Antibody Fv mutants against a bacterial nucleotidyltransferase

The target is a bacterial nucleotidyltransferase, or possibly one domain of it. The antibody's site spans several helices and their connecting loops. All structures and outcomes here come from computation, not experiment.

Target sequence: MERLKQRLEMAKKALATLQELGTESDSKVHRDATIQRFEYSFEAIWKAAKQYLNDIEGLDMGSPKAVIRACFQVGVLNQAQTQLALSMTDDRNLTTHIYNEPLAEAIYAKIKDYQTLLSDWLNVLETNTLNLLDDNN

Starting Fv: VH: QVQLVQSGAEVKKPGSSVKVSCKASGYKFRKHNIEWVRQAPGQGLEWMGIIRFRHNRYDYNQRFKGRVTITADESTSTAYMELSSLRSEDTAVYYCARHIAPQFFFISLWGQGTLVTVSS VL: DIVMTQTPLSLSVTPGQPASISCRSSQSLEDDDADEVIHWYLQKPGQSPQLLIYEVSNRYSGVPDRFSGSGSGTDFTLKISRVEAEDVGVYYCMQGFLVPTTFGQGTKLEIK

Folding the sequences together gives this model.
């Protein structure tokens, strides 16, 4: 539980850095910074989800896609969110090849949608965690 | 003994609705999701949707959007699938199913199936 | 949606001979961070589907060792080393990689 609270706080901070930057700019420096903050936000949130699944749902998942599929199965993500989250994971894995300019631009074009997904995902994780604590479990 | 026992065969007219029941026994009903799959005569298997007892959340295959309602009664350990605005193409055997254990998310236990025939 | 394409759609096999069924997905079920989530089912005449193989190659409890699964990426295979009369039915592959879950169209196995 304490580790889950720490993971949720880290994820919130990482997402905030993406949200504060991810507005309209065409500079290559802004694009590359946005992609970097997306990487950190993705890592922080899927690890918070992994911890949530372990602590709250009793599930131990070892990879980002396994975590996402489990989040669908326990109802944290719906069908559309799960499809987008799996695609987002593919793009996160491709960010190690950011030197490819067409790839970087393609990823950057999707980050607004990924940012919304990450925000909604984190909100459900937090809400479900707080509801358990409020129910004095 | 873990079992999923479904309601009996039904004959329906086009435009009506059908509600198939699936009674679970031999396990803790809330620990496993229930999924619904159908099979038209001479055709393959088609996933219809899922009920997740954790947080009472439902999801449906988009192909059935607006026509499928999946519910459950935890007090009787019974899941239900209702399909509305029936057409002849909805003639099929309808299965409820669940996974082998909470951490394995693939179907392993199937009900016996419920034949729904839609004819004029 | 991921389309699962099975070949052949029908097999007639002499008892004791091998059988092989292919399943091809419309996109890769393999990447650096994901497990391959493909499963095989048998539906015997007049029965509900039964799990044979889960996660590519793992035999479910009670499944004879003459059944084996293999494959990766987009191409997966179910093999029966020696077909027996009790193996008659329709075989389905299923992917659990993306939602919605989708099945192959089925392969009917008959005895000659």
């Amino acid at each position: 539980m304490e580790r889950l609270k720490q993971r949720l706080e880290m994820a919130k901070k990482a997402l905030a850095t993406l949200q504060e930057l991810g507005t309209e700019s065409d500079s290559k420096v802004h694009r590359d910074a946005t992609i970097q903050r997306f990487e950190y936000s993705f890592e922080a949130i899927w690890k918070a989800a992994k911890q949530y699944l372990n602590d709250i749902e009793g599930l131990d998942m070892g990879s980002p896609k396994a975590v996402i599929r489990a989040c669908f199965q326990v109802g944290v993500l719906n069908q559309a969110q799960t499809q987008l989250a799996l695609s987002m994971t593919d793009d996160r894995n491709l960010t190690t090849h950011i030197y490819n300019e067409p790839l970087a631009e393609a990823i950057y074009a999707k980050i607004k949608d990924y940012q919304t997904l990450l925000s909604d995902w984190l909100n459900v994780l937090e809400t479900n965690t707080l509801n358990l604590l409020d129910d004095n479990n | 003994q873990v079992q999923l026992v479904q309601s009996g065969a039904e004959v329906k007219k086009p435009g009506s609705s059908v509600k198939v029941s699936c009674k679970a026994s031999g396990y803790k009903f809330r620990k496993h999701n229930i999924e619904w799959v159908r099979q038209a005569p001479g055709q393959g298997l088609e996933w219809m949707g899922i009920i997740r007892f954790r947080h009472n959340r439902y999801d449906y295959n988009q192909r059935f959007k607006g026509r499928v309602t999946i519910t459950a009664d935890e007090s009787t350990s019974t899941a239900y699938m209702e399909l509305s605005s029936l057409r002849s193409e909805d003639t099929a055997v309808y299965y409820c199913a669940r996974h082998i254990a909470p951490q394995f998310f693939f179907i392993s236990l199937w009900g016996q199936g419920t034949l729904v025939t839609v004819s004029s | 949606d991921i389309v699962m394409t099975q070949t052949p759609l029908s097999l007639s096999v002499t008892p004791g001979q091998p059988a092989s069924i292919s399943c091809r997905s419309s996109q890769s079920l393999e990447d650096d961070d994901a497990d391959e989530v493909i499963h095989w089912y048998l539906q015997k005449p007049g029965q509900s589907p039964q799990l044979l193989i889960y996660e590519v190659s793992n035999r479910y409890s009670g499944v004879p060792d003459r059944f084996s699964g293999s494959g990766s990426g987009t191409d997966f295979t179910l093999k029966i080393s020696r077909v027996e009369a009790e193996d008659v039915g329709v075989y389905y592959c299923m992917q659990g990689f993306l939602v919605p879950t989708t099945f192959g169209q089925g392969t009917k196995l008959e005895i000659k």

Numbering is sequential along each chain, not by an antibody scheme. Antibody residues are marked heavy-chain or light-chain, and unmarked residues belong to the target. The parent is the best design so far.

1. This mutant combines heavy-chain H55->F, heavy-chain F105->L and light-chain L98->N. Originally, the histidine hydrogen-bonds to E57, the phenylalanine rests against A70 and Q73, and the leucine touches L86. The mutations leave the Fv a stronger predicted binder, and all three carry forward. Heavy-chain F55 now lies against N128 and L132, while the other replacements keep their partners. Elsewhere, heavy-chain R54 gains packing with L132, light-chain F97 with R69, and light-chain V99 with Q83. Broader packing may outweigh the lost hydrogen bond, but no single mutation can be credited.

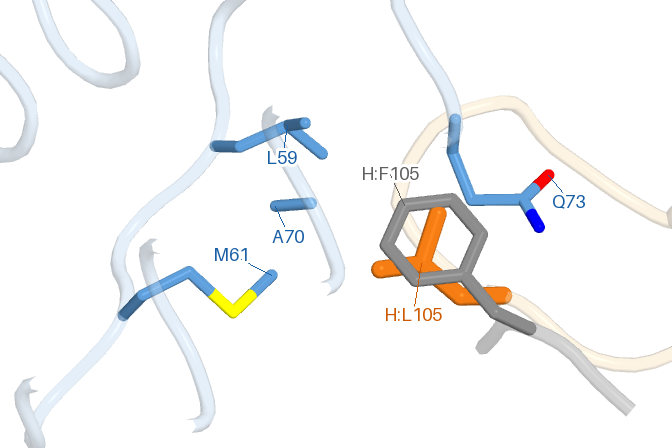
Heavy-chain F105->L near L59, M61, A70 and Q73, with the old side chain gray, the new one orange and target residues blue. Here and below, any dashes link polar atoms that lie close in one sampled model; the text goes by what most predictions agree on, which may be fewer bonds.

2. Heavy-chain H99->F replaces a CDR-H3 histidine that hydrogen-bonds to Q73. The computed verdict is an improved binder, which becomes the parent. The phenylalanine only grazes Q73, while heavy-chain I50 gains contact with it. A nonpolar ring may help neighboring side chains settle, though the contacts do not fully explain the gain.

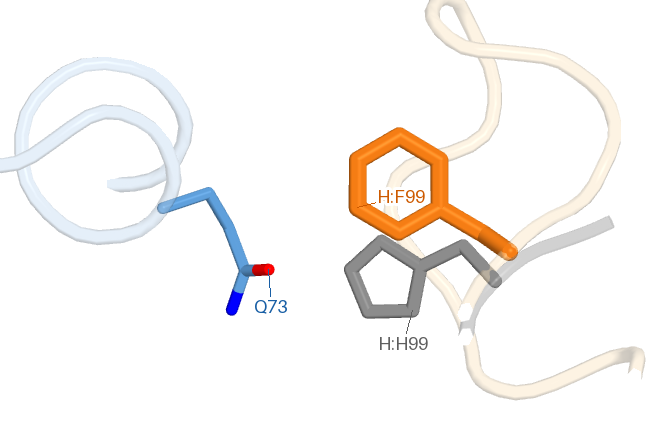
Heavy-chain H99->F beside Q73.

3. Heavy-chain R52->L changes a CDR-H2 arginine that hydrogen-bonds to the backbone of F72 and Q73 and lies along F72, V74 and G75. Predicted binding is far down against the parent, which stays. The mutant has no reliable placement on the target. Leucine's side chain cannot donate hydrogen bonds to backbone carbonyls, so an anchor is probably lost.

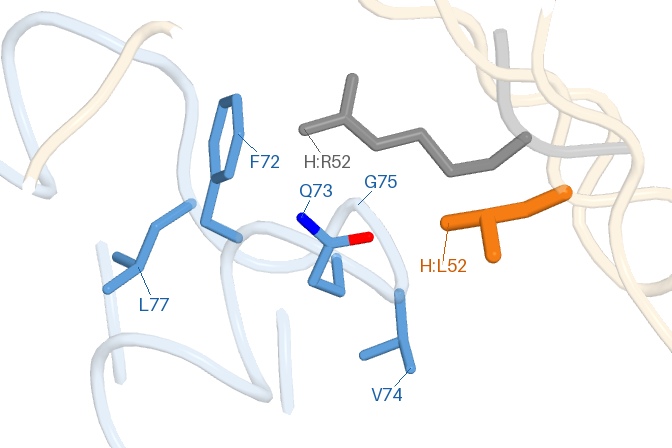
Heavy-chain R52->L with F72, Q73, V74 and G75.

4. Light-chain D31->K reverses a charge in CDR-L1, where the aspartate touches K65 and forms a salt bridge with R69. This leaves a much weaker predicted binder and is not kept. The lysine finds no lasting partner, and heavy-chain contacts with M61, Q73 and N131 also lapse. The likely cause is that repulsion replaces attraction at this basic patch.

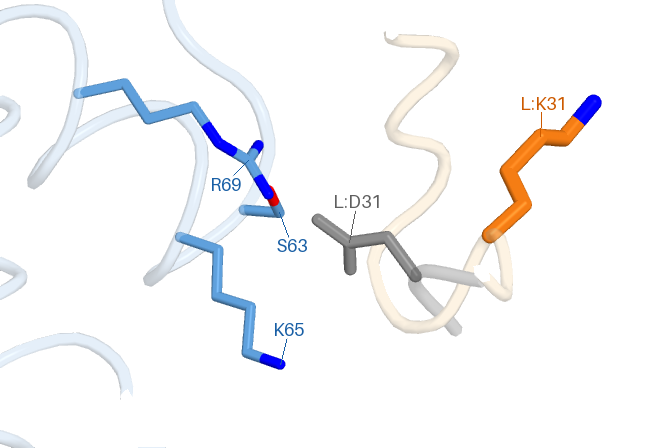
Light-chain D31->K with S63, K65 and R69.

5. Heavy-chain R52->E, heavy-chain R54->K and light-chain F97->H come together. In the parent, the first arginine holds the F72 and Q73 backbone, the second pairs with E57, and the phenylalanine's backbone hydrogen-bonds to R69. The modelled verdict is a severely impaired binder, so the parent stands. No dependable bound arrangement emerges. Losing heavy-chain R52 could be enough, judging by mutant 3, but the effects are not separated.

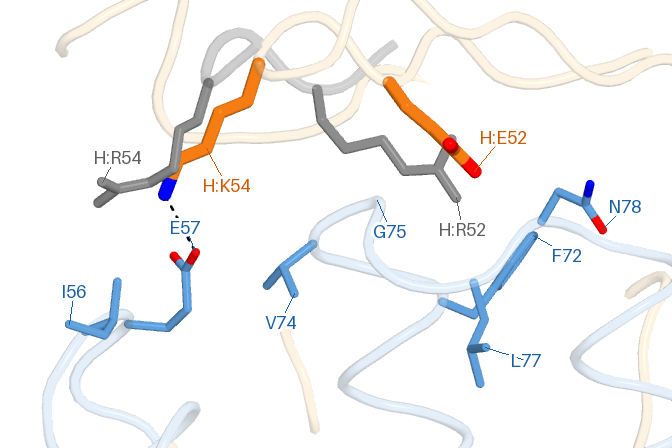
Heavy-chain R52->E and R54->K with I56, E57, F72, V74 and G75.

6. The mutations are heavy-chain E35->T, R54->M and R57->F. The glutamate brushes Q73, the first arginine pairs with E57, and the second hydrogen-bonds to N128 and the G75 backbone. Computed binding falls far below the parent's, and none is kept. The threonine has no steady partner, the methionine meets L132 and D135, and the phenylalanine covers G75, L77 and N78. Heavy-chain R52 takes over the E57 salt bridge, while heavy-chain N33 and I50 lose contacts around F72 and Q73. The new packing apparently cannot replace the original polar network.

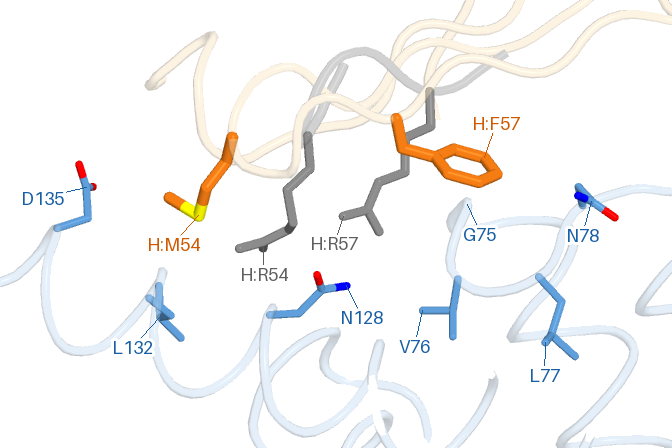
Heavy-chain R57->F and R54->M with G75, L77, N78, N128, L132 and D135.

7. Light-chain A34->T alters a CDR-L1 alanine that just reaches S63. It leaves the Fv about as good a predicted binder, and the parent is retained. The threonine makes no consistent contact, suggesting that neither residue contributes much at this edge.

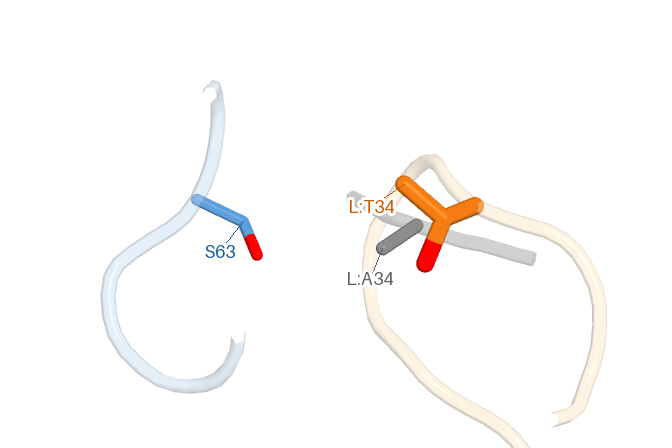
Light-chain A34->T beside S63.

8. Heavy-chain R52->M, heavy-chain F55->L and light-chain G96->D replace the backbone-binding arginine, a ring against N128 and N131, and a glycine skimming R69. The predicted verdict is a greatly impaired binder, which is set aside. Its position is too uncertain for contacts to be read. Methionine cannot reproduce the arginine's hydrogen bonds, a plausible cause, although the other mutations may contribute.

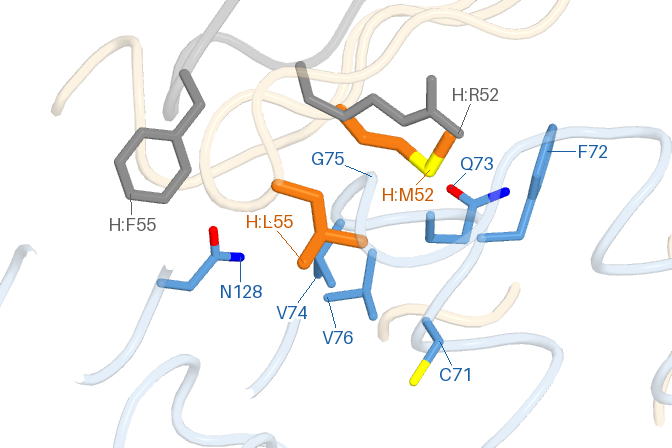
Heavy-chain R52->M and F55->L, laid onto the parent's pose, with F72, Q73, V74, G75 and N128.

9. This mutant carries heavy-chain N33->V, F99->L and P102->Y. The asparagine hydrogen-bonds to the Q73 backbone, the phenylalanine grazes Q73, and the proline grazes L59. Expected binding is sharply down against the parent, which remains. The valine sits against Q73 and V74, the leucine hardly reaches Q73, and the tyrosine meets M61. Heavy-chain L105 loses M61, A70 and Q73. The missing hydrogen bond and crowding by the tyrosine are both possible causes.

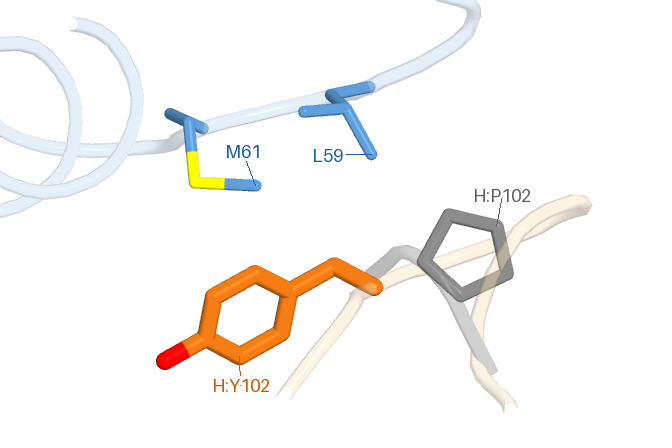
Heavy-chain P102->Y with L59 and M61.

10. Heavy-chain R54->H and R57->L accompany light-chain V99->K. Between them the arginines engage E57, G75 and N128, while the valine nestles among F72, Q79, T82 and Q83. The set leaves a far weaker predicted binder and is dropped. No well-defined complex results. Removing the arginines' polar bonds may hurt, as may putting a long, charged side chain in the valine's snug space.

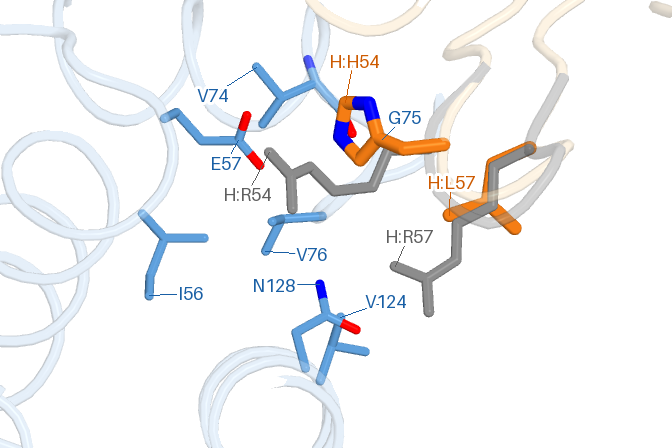
Heavy-chain R54->H and R57->L, laid onto the parent's pose, with I56, E57, G75 and N128.

11. Heavy-chain R52->Y and light-chain D31->Q change the arginine on the F72 and Q73 backbone and the aspartate paired with R69. The computed verdict is a heavily impaired binder, and neither mutation carries forward. The tyrosine preserves the packing and the F72 hydrogen bond, but not the one to Q73, and heavy-chain I50 loses both residues. The glutamine only brushes K65 and D90. The lost salt bridge and the looser hold around Q73 could each be responsible.

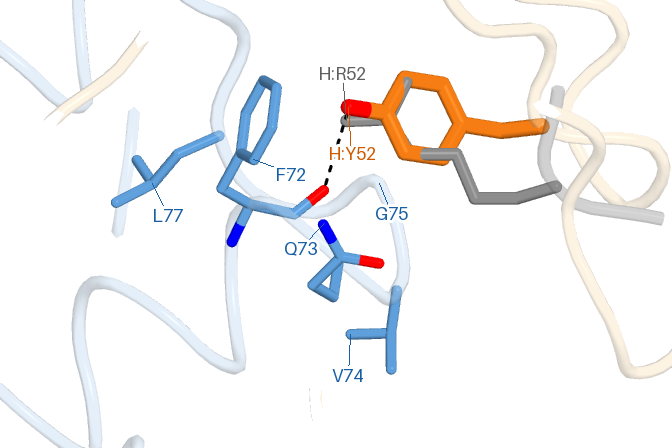
Heavy-chain R52->Y with F72, Q73, V74 and G75.

12. Heavy-chain R52->T puts a short, polar side chain where the arginine spans F72 through G75. Predicted binding is down against the parent, which is kept. The threonine touches V74 and G75 but makes neither backbone hydrogen bond, probably for lack of reach.

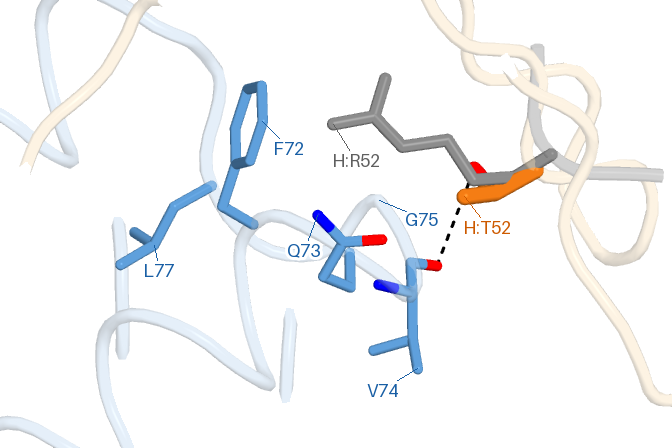
Heavy-chain R52->T with F72, Q73, V74 and G75.

13. Heavy-chain R52->N substitutes an amide for the same backbone-binding arginine. It leaves a much weaker modelled binder, and the parent stays. The asparagine hydrogen-bonds to the V74 backbone instead, and heavy-chain I50 loses F72. A donor alone seems insufficient without arginine's length and geometry. The contacts do not clearly explain why threonine costs less.

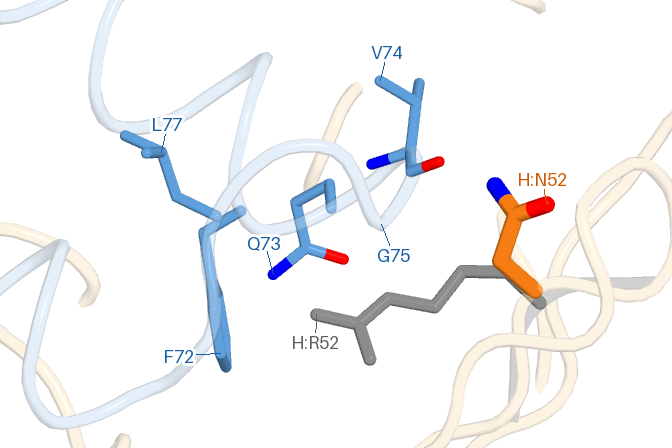
Heavy-chain R52->N with F72, Q73, V74 and G75.

14. Heavy-chain H32->R and light-chain F97->H replace a CDR-H1 histidine with no steady partner and a CDR-L3 phenylalanine whose backbone bonds to R69. The predicted verdict is an improved binder, and both mutations are kept. The arginine hydrogen-bonds to the E57 backbone. The new histidine retains the backbone bond to R69 and adds a side-chain bond, although light-chain V37 loses touch with R69. The added polar contacts probably account for the gain, but neither mutation is tested alone.

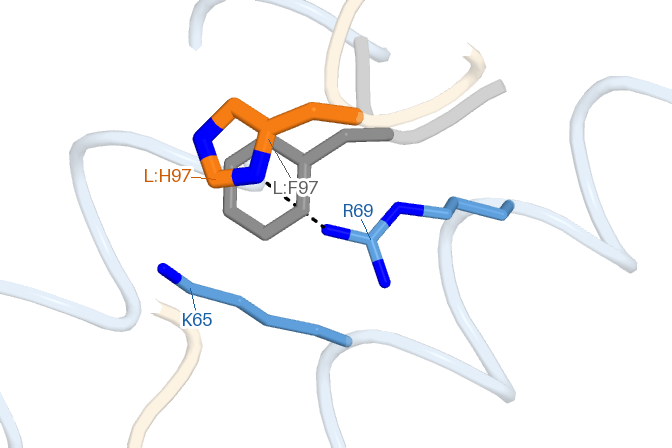
Light-chain F97->H with K65 and R69.

Mutant 14 is the best design overall, with a confidently modelled interface and far better predicted binding than the start. It carries heavy-chain H32->R, H55->F, H99->F and F105->L, plus light-chain F97->H and L98->N.

Final Fv: VH: QVQLVQSGAEVKKPGSSVKVSCKASGYKFRKRNIEWVRQAPGQGLEWMGIIRFRFNRYDYNQRFKGRVTITADESTSTAYMELSSLRSEDTAVYYCARFIAPQFLFISLWGQGTLVTVSS VL: DIVMTQTPLSLSVTPGQPASISCRSSQSLEDDDADEVIHWYLQKPGQSPQLLIYEVSNRYSGVPDRFSGSGSGTDFTLKISRVEAEDVGVYYCMQGHNVPTTFGQGTKLEIK

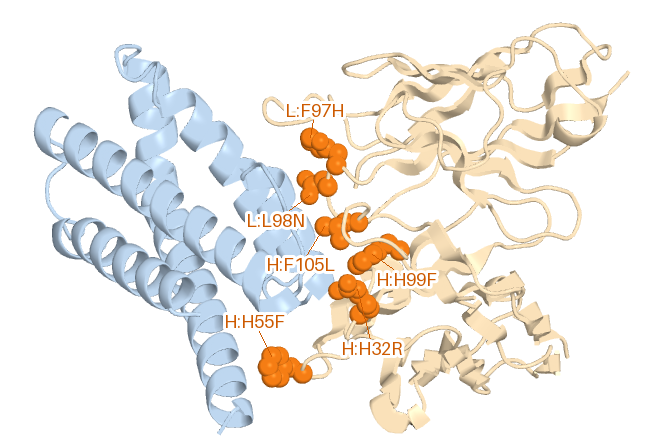
The final complex, with the target pale blue, the antibody pale orange and side chains that differ from the start as orange spheres.

For this target, the predictions favor a firm hold on the backbone from F72 to G75. The clearest need is a long hydrogen-bond donor, heavy-chain R52, supported by heavy-chain N33 and R57. They also favor complementary charges, with light-chain D31 facing R69 and, on evidence from combined mutations only, heavy-chain R54 facing E57. Heavy-chain R32 and light-chain H97 add hydrogen bonds at those same sites.

The favored packing places heavy-chain I50 and light-chain V99 against F72, heavy-chain L105 against M61 and A70, and heavy-chain F55 against N128 and N131. Phenylalanine is preferred to histidine at heavy-chain position 99. The predictions argue against replacing heavy-chain R52, putting a positive charge at light-chain position 31, or trading the backbone-binding side chains for nonpolar ones.